Mutating a nanobody against the protein component of ribonuclease P

An arginine, with its long arm and positively charged tip, stood out from a helix at the site we will look at today. It belonged to our target, the protein component of bacterial ribonuclease P, the enzyme that trims transfer RNA precursors. Every structure here was computed, and every statement about binding came from a prediction of the interface, with nothing measured.

The target sequence: MKFSESLKKNKDFQIVYRTGNSLANRSLVMYKKENGLGKNRLGISVSKKVGNSVVRHHLTRLVRESYRLQEEHFKCGYDIVIVVRVSAKEITYADMESALIHLGKLHDIYNIS

The starting nanobody: QVQLVETGGGLVQTGGSLRLSCKASGRKIIFFAMGWFRQAPGKERDFVAKIEWDDDETTYADSVKGRFTISRDNASNMVYLLMNNLKPEDTAVYYCAAVPFGLEFTEDSDGLDYWGQGTQVTVSS

Predicted complex (target, then binder):
């Protein structure tokens, strides 16, 4: 990622879960929280209920790559946590990208132009 | 900032049934693990049942297993507790509770973020 960093600390995820705004589509949940840092931090969560470690690593990589390719369209200054839903276990790369953009637009943090 | 409101309590005879409802507002329940606790007079709040977010995995206290069923309807933003074969020892105030995804819905009431006001269930002999 060029302009964003990873959200890694469990404490930071908990803050986003408790105080952030959340929206969902069929595939993903997106949490959004203003962070005051002038840059985005991306957290990714895939529950053990979605699959084994190979499946979870694959889905994590799909989210990260989809975000990276769309990064310049996202407004800055947010902690963003993406949760992959159980129904997205077999999601394609194209559908992951579409799901991410959809939630970015719903949260009003995705610039179309 | 989810508000929880329980309904469906009342007086019922031993062996009877009730269905409790918990309506959530402010946020969608798909973002929460949800559950029920109960508090008999002079006792601590005891865990009754929980349902995990995003799927239907459920856990029950031993004292209610086989008699109570927790369920939810994400479209109506409702959680239910169907209570069958009620006994006098089930008499309590029943509370709906929730925690956001990413936090554990513990069977210890101290760890839970959101609570309803409670609904009284009285089981007569």
């Amino acid at each position: 990622m060029k302009f964003s960093e990873s959200l890694k600390k469990n404490k930071d995820f908990q803050i986003v879960y408790r105080t952030g705004n959340s929206l969902a589509n069929r595939s993903l949940v997106m949490y959004k929280k203003e962070n005051g840092l002038g840059k985005n931090r991306l957290g990714i969560s895939v529950s053990k209920k979605v699959g084994n470690s190979v499946v979870r690593h694959h889905l994590t990589r799909l989210v990260r790559e989809s975000y990276r390719l769309q990064e310049e369209h996202f407004k800055c200054g947010y902690d963003i946590v993406i949760v992959v839903r159980v129904s997205a276990k077999e999601i394609t790369y194209a559908d992951m990208e579409s799901a991410l953009i959809h939630l970015g637009k719903l949260h009003d943090i995705y610039n179309i132009s | 900032q989810v508000q929880l409101v329980e309904t469906g309590g009342g007086l019922v005879q031993t062996g009877g049934s009730l269905r409790l409802s918990c309506k959530a507002s402010g946020r969608k329940i798909i973002f929460f693990a949800m559950g029920w606790f109960r508090q008999a007079p002079g006792k601590e709040r005891d865990f009754v049942a929980k349902i995990e977010w995003d799927d239907d995995e459920t856990t029950y206290a031993d004292s209610v297993k086989g008699r109570f069923t927790i369920s939810r309807d994400n479209a109506s933003n409702m959680v239910y507790l169907l209570m069958n074969n009620l006994k006098p020892e089930d008499t309590a105030v029943y509370y709906c509770a929730a925690v956001p995804f990413g936090l554990e819905f513990t069977e210890d009431s101290d760890g839970l973020d959101y609570w309803g006001q409670g609904t009284q269930v009285t089981v007569s002999s």

Residues were numbered sequentially along each chain, without an antibody numbering scheme. Our arginine was R18, in a helical stretch with Q14, Y17 and T19. The site also took in strand residues N21 to A24, V29, Y31 and V83, helical K49, and loop residues G20, R85 and V86. A script chose the mutations, and each mutant was compared with the best design so far, which I will call the template. The first template was the starting nanobody, which could not be placed on the target with confidence.

1. L103E, in the binder's CDR3, ranked worse. A greasy side chain became an acidic one, but neither version had a reliable pose, so there were no contacts to explain the drop. The starting design remained the template.

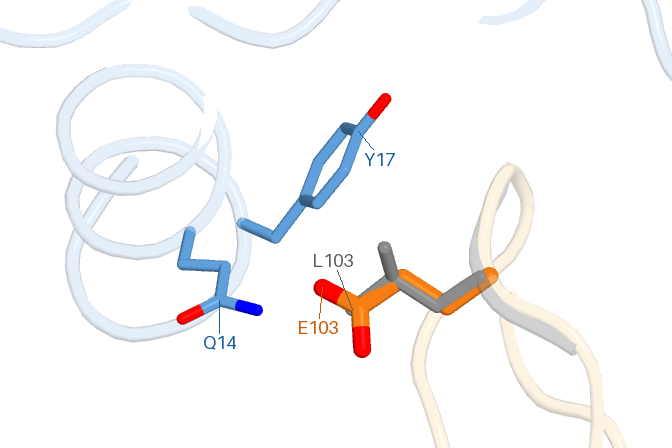
L103E near target Q14 and Y17, with the old binder laid onto the new pose; in the close-ups, the old side chain is gray, the new one orange and target residues blue. These views use one predicted model apiece and draw its polar contacts as dashes; some don't hold up in repeat predictions, and the text doesn't count them.

2. With D54E/L103E/D113A, predicted affinity increased, and a credible pose appeared. In CDR2, E54 lay against target R85 and V86, forming a salt bridge with the arginine and a hydrogen bond to the valine's backbone. In CDR3, E103 rested on target Y17 and R18 and paired with the charge of R18, which A113 also touched. Acids suited these basic patches, but L103E alone had ranked worse, so any benefit from it apparently depended on its companions. All three mutations entered the template.

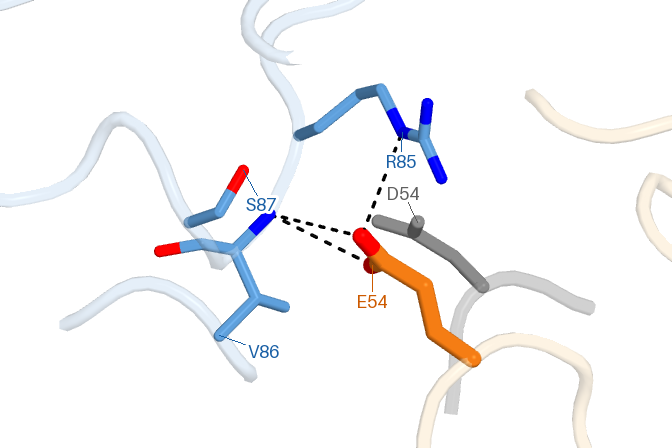
D54E, shown with target R85, V86 and S87.

3. F101I/G111D, both in CDR3, ranked better. F101 had covered target V29, V83 and R85; the smaller, branched isoleucine let go of R85 but kept the valines and the backbone hydrogen bond to target Y31. G111 had made a backbone hydrogen bond to R18, whereas D111 only grazed that residue. Isoleucine may have fitted the hydrophobic strand surface more neatly, but the contacts showed no obvious gain, and neither mutation was tested alone. Both were carried forward.

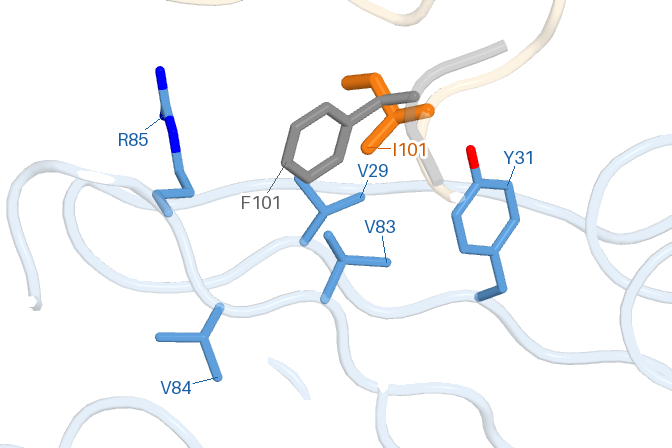
F101I among target V29, Y31, V83, V84 and R85.

4. E103Q was predicted to be strongly deleterious. The glutamate had leaned on target Y17 and formed a salt bridge with R18; with glutamine, the whole pose became uncertain. These side chains are nearly the same size and shape, which pointed to the negative charge as the feature that mattered. We kept E103.

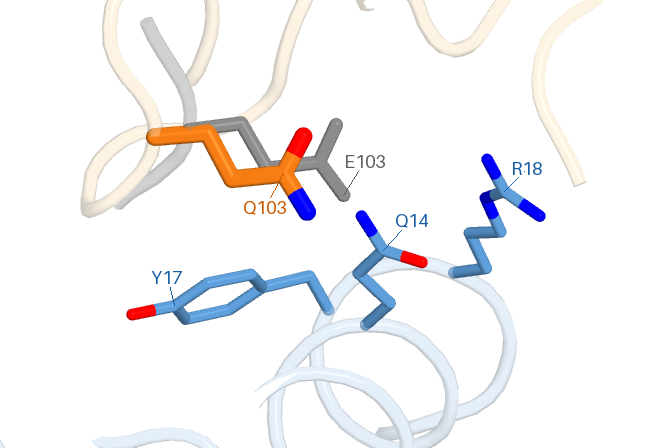
E103Q beside target Q14, Y17 and R18.

5. The double mutant W53Q/A113Y ranked far worse. In the template, W53 of CDR2 had spread its ring over target V29 and R85, while A113 sat against R18. The mutant had no dependable pose. Glutamine gave up a broad nonpolar surface, and tyrosine might have crowded the arginine, but we could not tell which mattered more. Neither was retained.

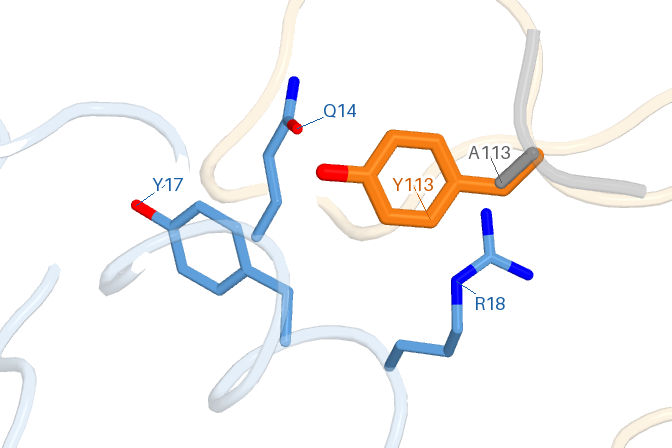
A113Y with target Q14, Y17 and R18.

6. F31G, in CDR1, brought a large decrease in predicted affinity. The binder's phenylalanine had lain across target S22, L23, A24 and V29, and without it the nanobody could no longer be positioned confidently. Glycine removes the side chain and loosens the backbone, so lost packing, a floppier loop or both could have been responsible. The template stayed as it was.

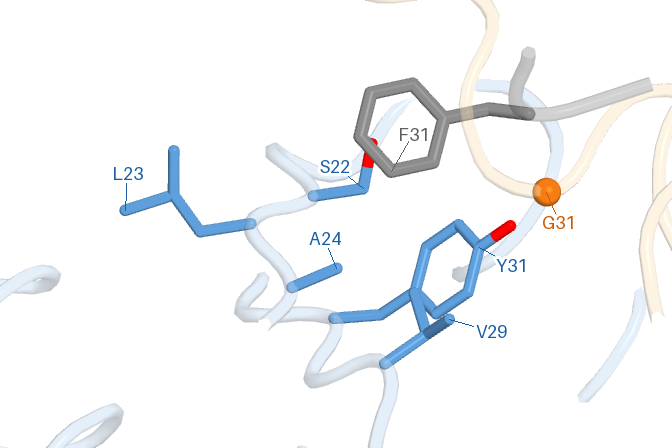
F31G against target S22, L23, A24, V29 and Y31.

7. F32A, one position along, ranked far better. Neither the phenylalanine nor the alanine held a steady contact with the target, yet the pose shifted. Binder R27 came to rest on target T19 and G20 and hydrogen-bonded to the backbone of T19. In exchange, F31 left target A24, and E54 lost its packing against R85 and its hydrogen bond to V86. The effect was presumably indirect, with the smaller residue letting CDR1 settle differently. This mutant became the template.

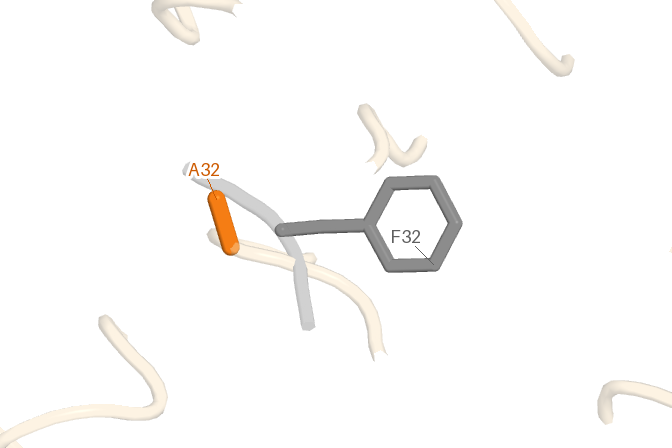
F32A, with no target residue close enough to be drawn.

8. For I30V/Y114D, predicted affinity decreased. In CDR1, valine kept the backbone hydrogen bond to target S22 and the contacts with S22 and L23, but, being a carbon smaller, no longer reached A24. In CDR3, Y114 had hydrogen-bonded to the backbone of R18, while aspartate found no lasting partner. Elsewhere, R27 lost its hydrogen bond to T19 and its contact with N21, and D111 lost a backbone hydrogen bond it had by then made to R18. Putting another acid near that arginine was evidently no guarantee of a gain, and both mutations were dropped.

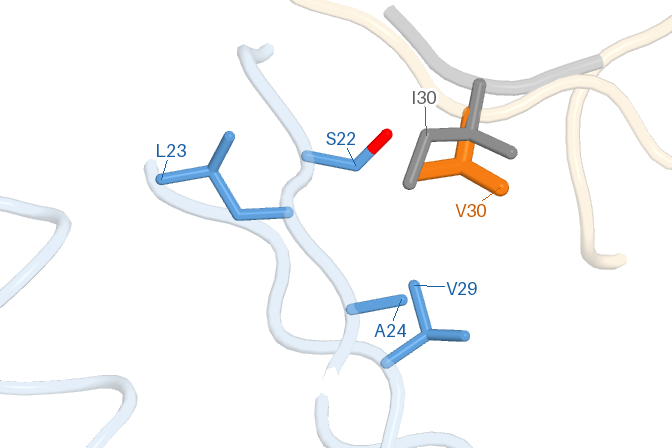
I30V alongside target S22, L23, A24 and V29.

9. W53G/E54D/I101F ranked worse. Glycine abandoned the tryptophan's contacts with target A24, V29 and R85. D54 still formed the salt bridge to R85, and F101 kept V29 and Y31 but missed V83. Binder D55 gained a salt bridge to target K49, while R27 slipped off G20 and E103 stopped packing against R18. Thinner hydrophobic coverage was a plausible cause, though it could not be assigned to one mutation. The template was unchanged.

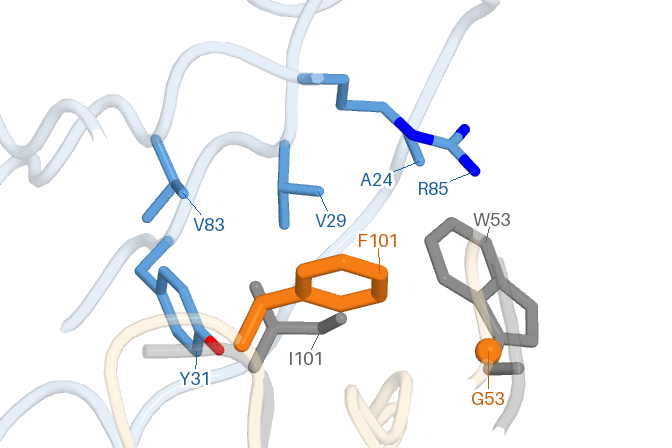
I101F and W53G with target A24, V29, Y31, V83 and R85.

10. Y114F was predicted to be beneficial. Removing the hydroxyl traded a hydrogen bond to the backbone of target R18 for packing against that residue. An arginine offers a nonpolar stalk and a flat tip, both good company for an aromatic ring, and that contact seemed to be worth more here than the polar one. F114 joined the template.

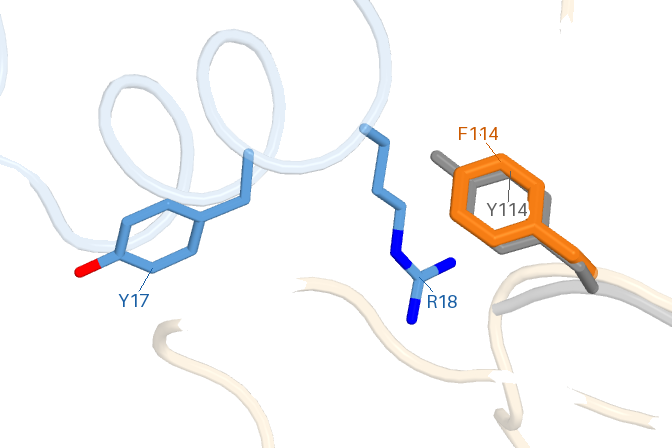
Y114F next to target Y17 and R18.

11. Predicted affinity decreased sharply with E103V. Glutamate had both lain along target R18 and paired with its charge; valine did neither and touched Y17 instead. The loss spread, as D111 gave up its backbone hydrogen bond to R18 and A113 its contact there. Together with the glutamine mutant, this suggested that the salt bridge held the surrounding part of CDR3 in place. E103 stayed.

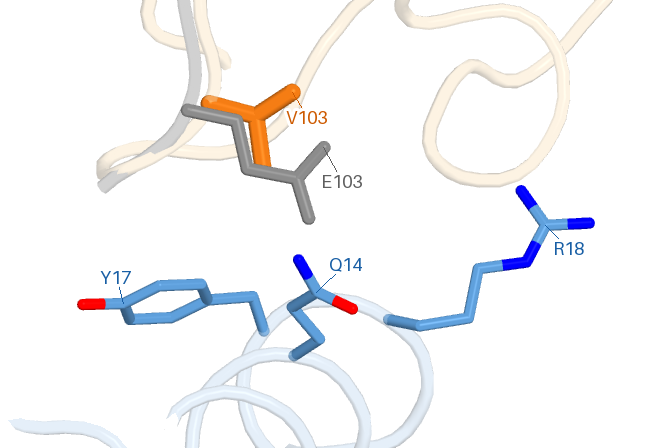
E103V near target Q14, Y17 and R18.

12. I30V/G102R/D111Y ranked far worse. V30 kept its hold on target S22 and L23 and exchanged A24 for V29. Where G102 had only brushed target Y17, arginine lay against it and hydrogen-bonded to S45. Y111 lost the backbone hydrogen bond to R18 and hardly met it at all. Binder K28 also gained contact with L23, and E54 regained its hydrogen bond to V86, so new contacts did not ensure a better rank. Adding a positive charge and removing a negative one may have been costly against this basic surface. None of the three was kept.

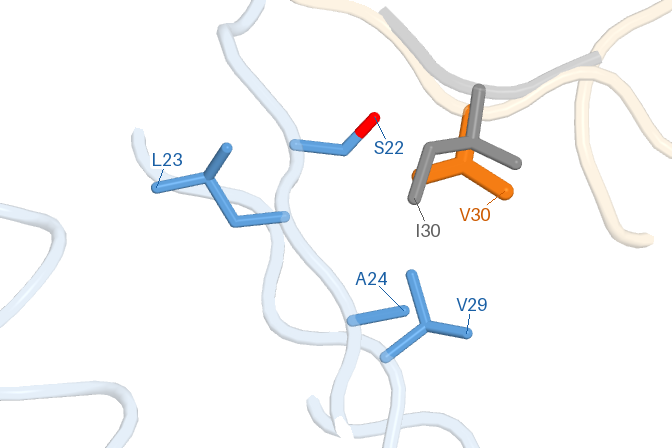
I30V shown with target S22, L23, A24 and V29.

13. The single mutation I101W was predicted to be highly deleterious. Tryptophan still touched target V29 and Y31, but it lost V83 and the backbone hydrogen bond to Y31. A new contact between E54 and target V86 did not make up for that. The large ring probably kept the binder's backbone from sitting close to the strand, and isoleucine remained in the template.

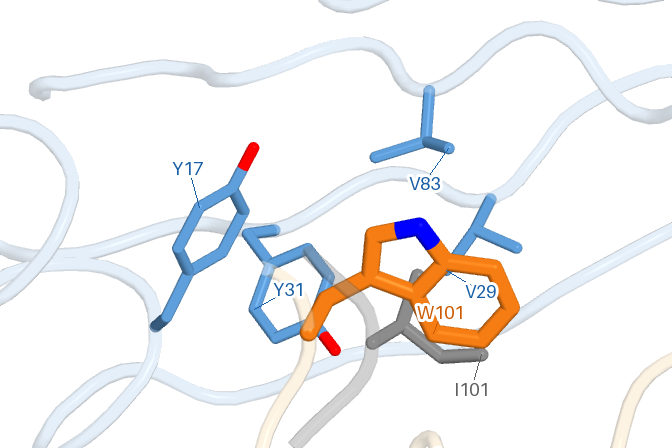
I101W amid target Y17, V29, Y31 and V83.

14. R27Y/E52A/E54T ranked far worse, and the pose was no longer trustworthy. R27 had hydrogen-bonded to the backbone of target R18, T19 and G20 while lying along T19, G20 and N21. In CDR2, E52 and E54 had formed salt bridges with target K49 and R85, respectively. The replacements could not reproduce that chemistry, but with all of it removed together, the individual costs were unknown. We stayed with the template.

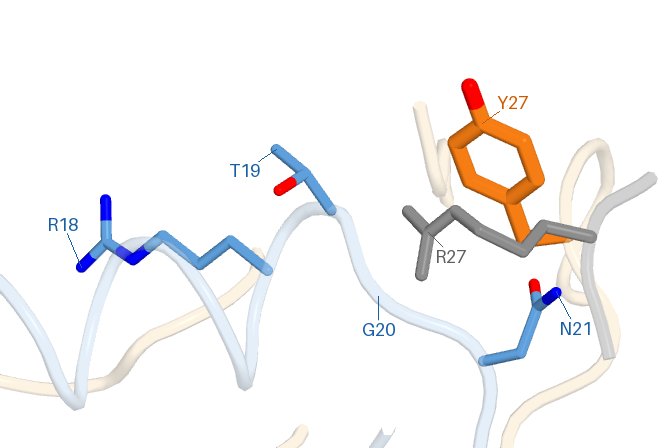
R27Y by target R18, T19, G20 and N21.

15. R27K/W53F/A113L gave a large decrease in predicted affinity. Lysine kept the hydrogen bonds to the backbone of target T19 and G20, but lost the one to R18 and the arginine's packing. F53 made no stable contact where tryptophan had covered A24, V29 and R85. L113 traded packing against R18 for Q14 and Y17, with a backbone hydrogen bond to R18. Meanwhile, I30 moved from S22 and L23 to V29, and D55 and E57 replaced E52 as partners of target K49. Conservative-looking mutations had together rearranged the interface, and they were not carried forward.

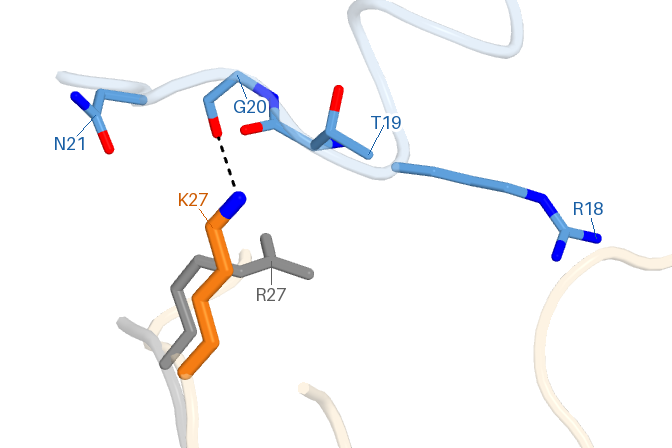
R27K with target R18, T19, G20 and N21, the old binder laid onto the new pose.

16. E54D on its own ranked far worse. Both acids formed the salt bridge to target R85, so the contacts did not explain the decrease. Aspartate is a methylene shorter and may have reached its partner with poorer geometry. The drop had been milder when E54D came with W53G/I101F on an earlier template, so its cost seemed to depend on context. Glutamate was retained.

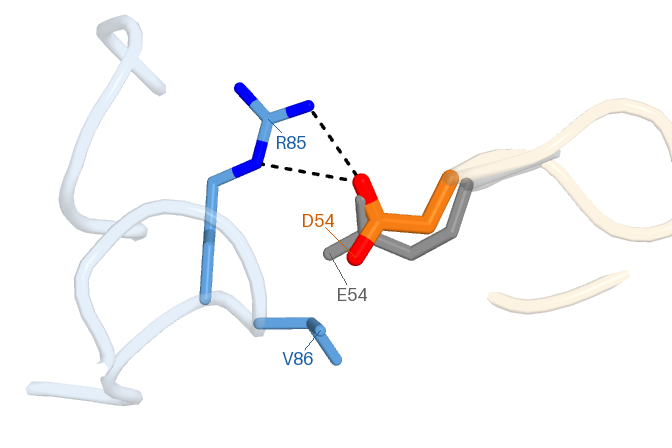
E54D facing target R85 and V86.

The best design overall was mutant 10, which carried F32A/D54E/F101I/L103E/G111D/D113A/Y114F. It ranked far better than the start and had a confidently predicted interface.

Its sequence: QVQLVETGGGLVQTGGSLRLSCKASGRKIIFAAMGWFRQAPGKERDFVAKIEWEDDETTYADSVKGRFTISRDNASNMVYLLMNNLKPEDTAVYYCAAVPIGEEFTEDSDDLAFWGQGTQVTVSS

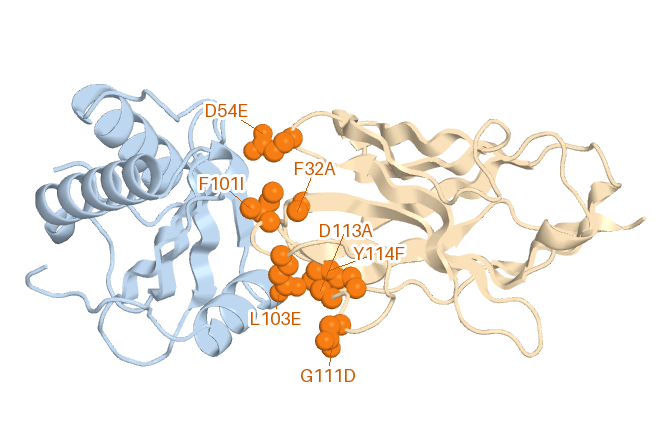
The final complex, with the target pale blue, the binder pale orange and side chains that differ from the start as orange spheres.

So what did this target want from a binder? Around target R18, the predictions favored a glutamate at binder position 103 for the salt bridge and a phenylalanine at 114 for packing, accompanied by A113, the backbone of D111, and P100 against neighboring Y17. On the hydrophobic strands, they favored a compact, branched isoleucine at 101, with its backbone bonded to target Y31. For target R85, they preferred glutamate to aspartate at 54.

W53 covered target A24, V29 and R85, E52 paired with K49, R27 bonded to the backbone from R18 to G20, and K28 and I30 bonded to S22. The case for those binder side chains was less direct, since they were changed only in combinations or, for K28, not at all. Just off the interface, a small alanine at 32 was strongly favored.

The things to avoid, by these predictions, were neutralizing E103, shortening E54, putting tryptophan at 101 and, at least before the pose shifted, stripping F31 to glycine.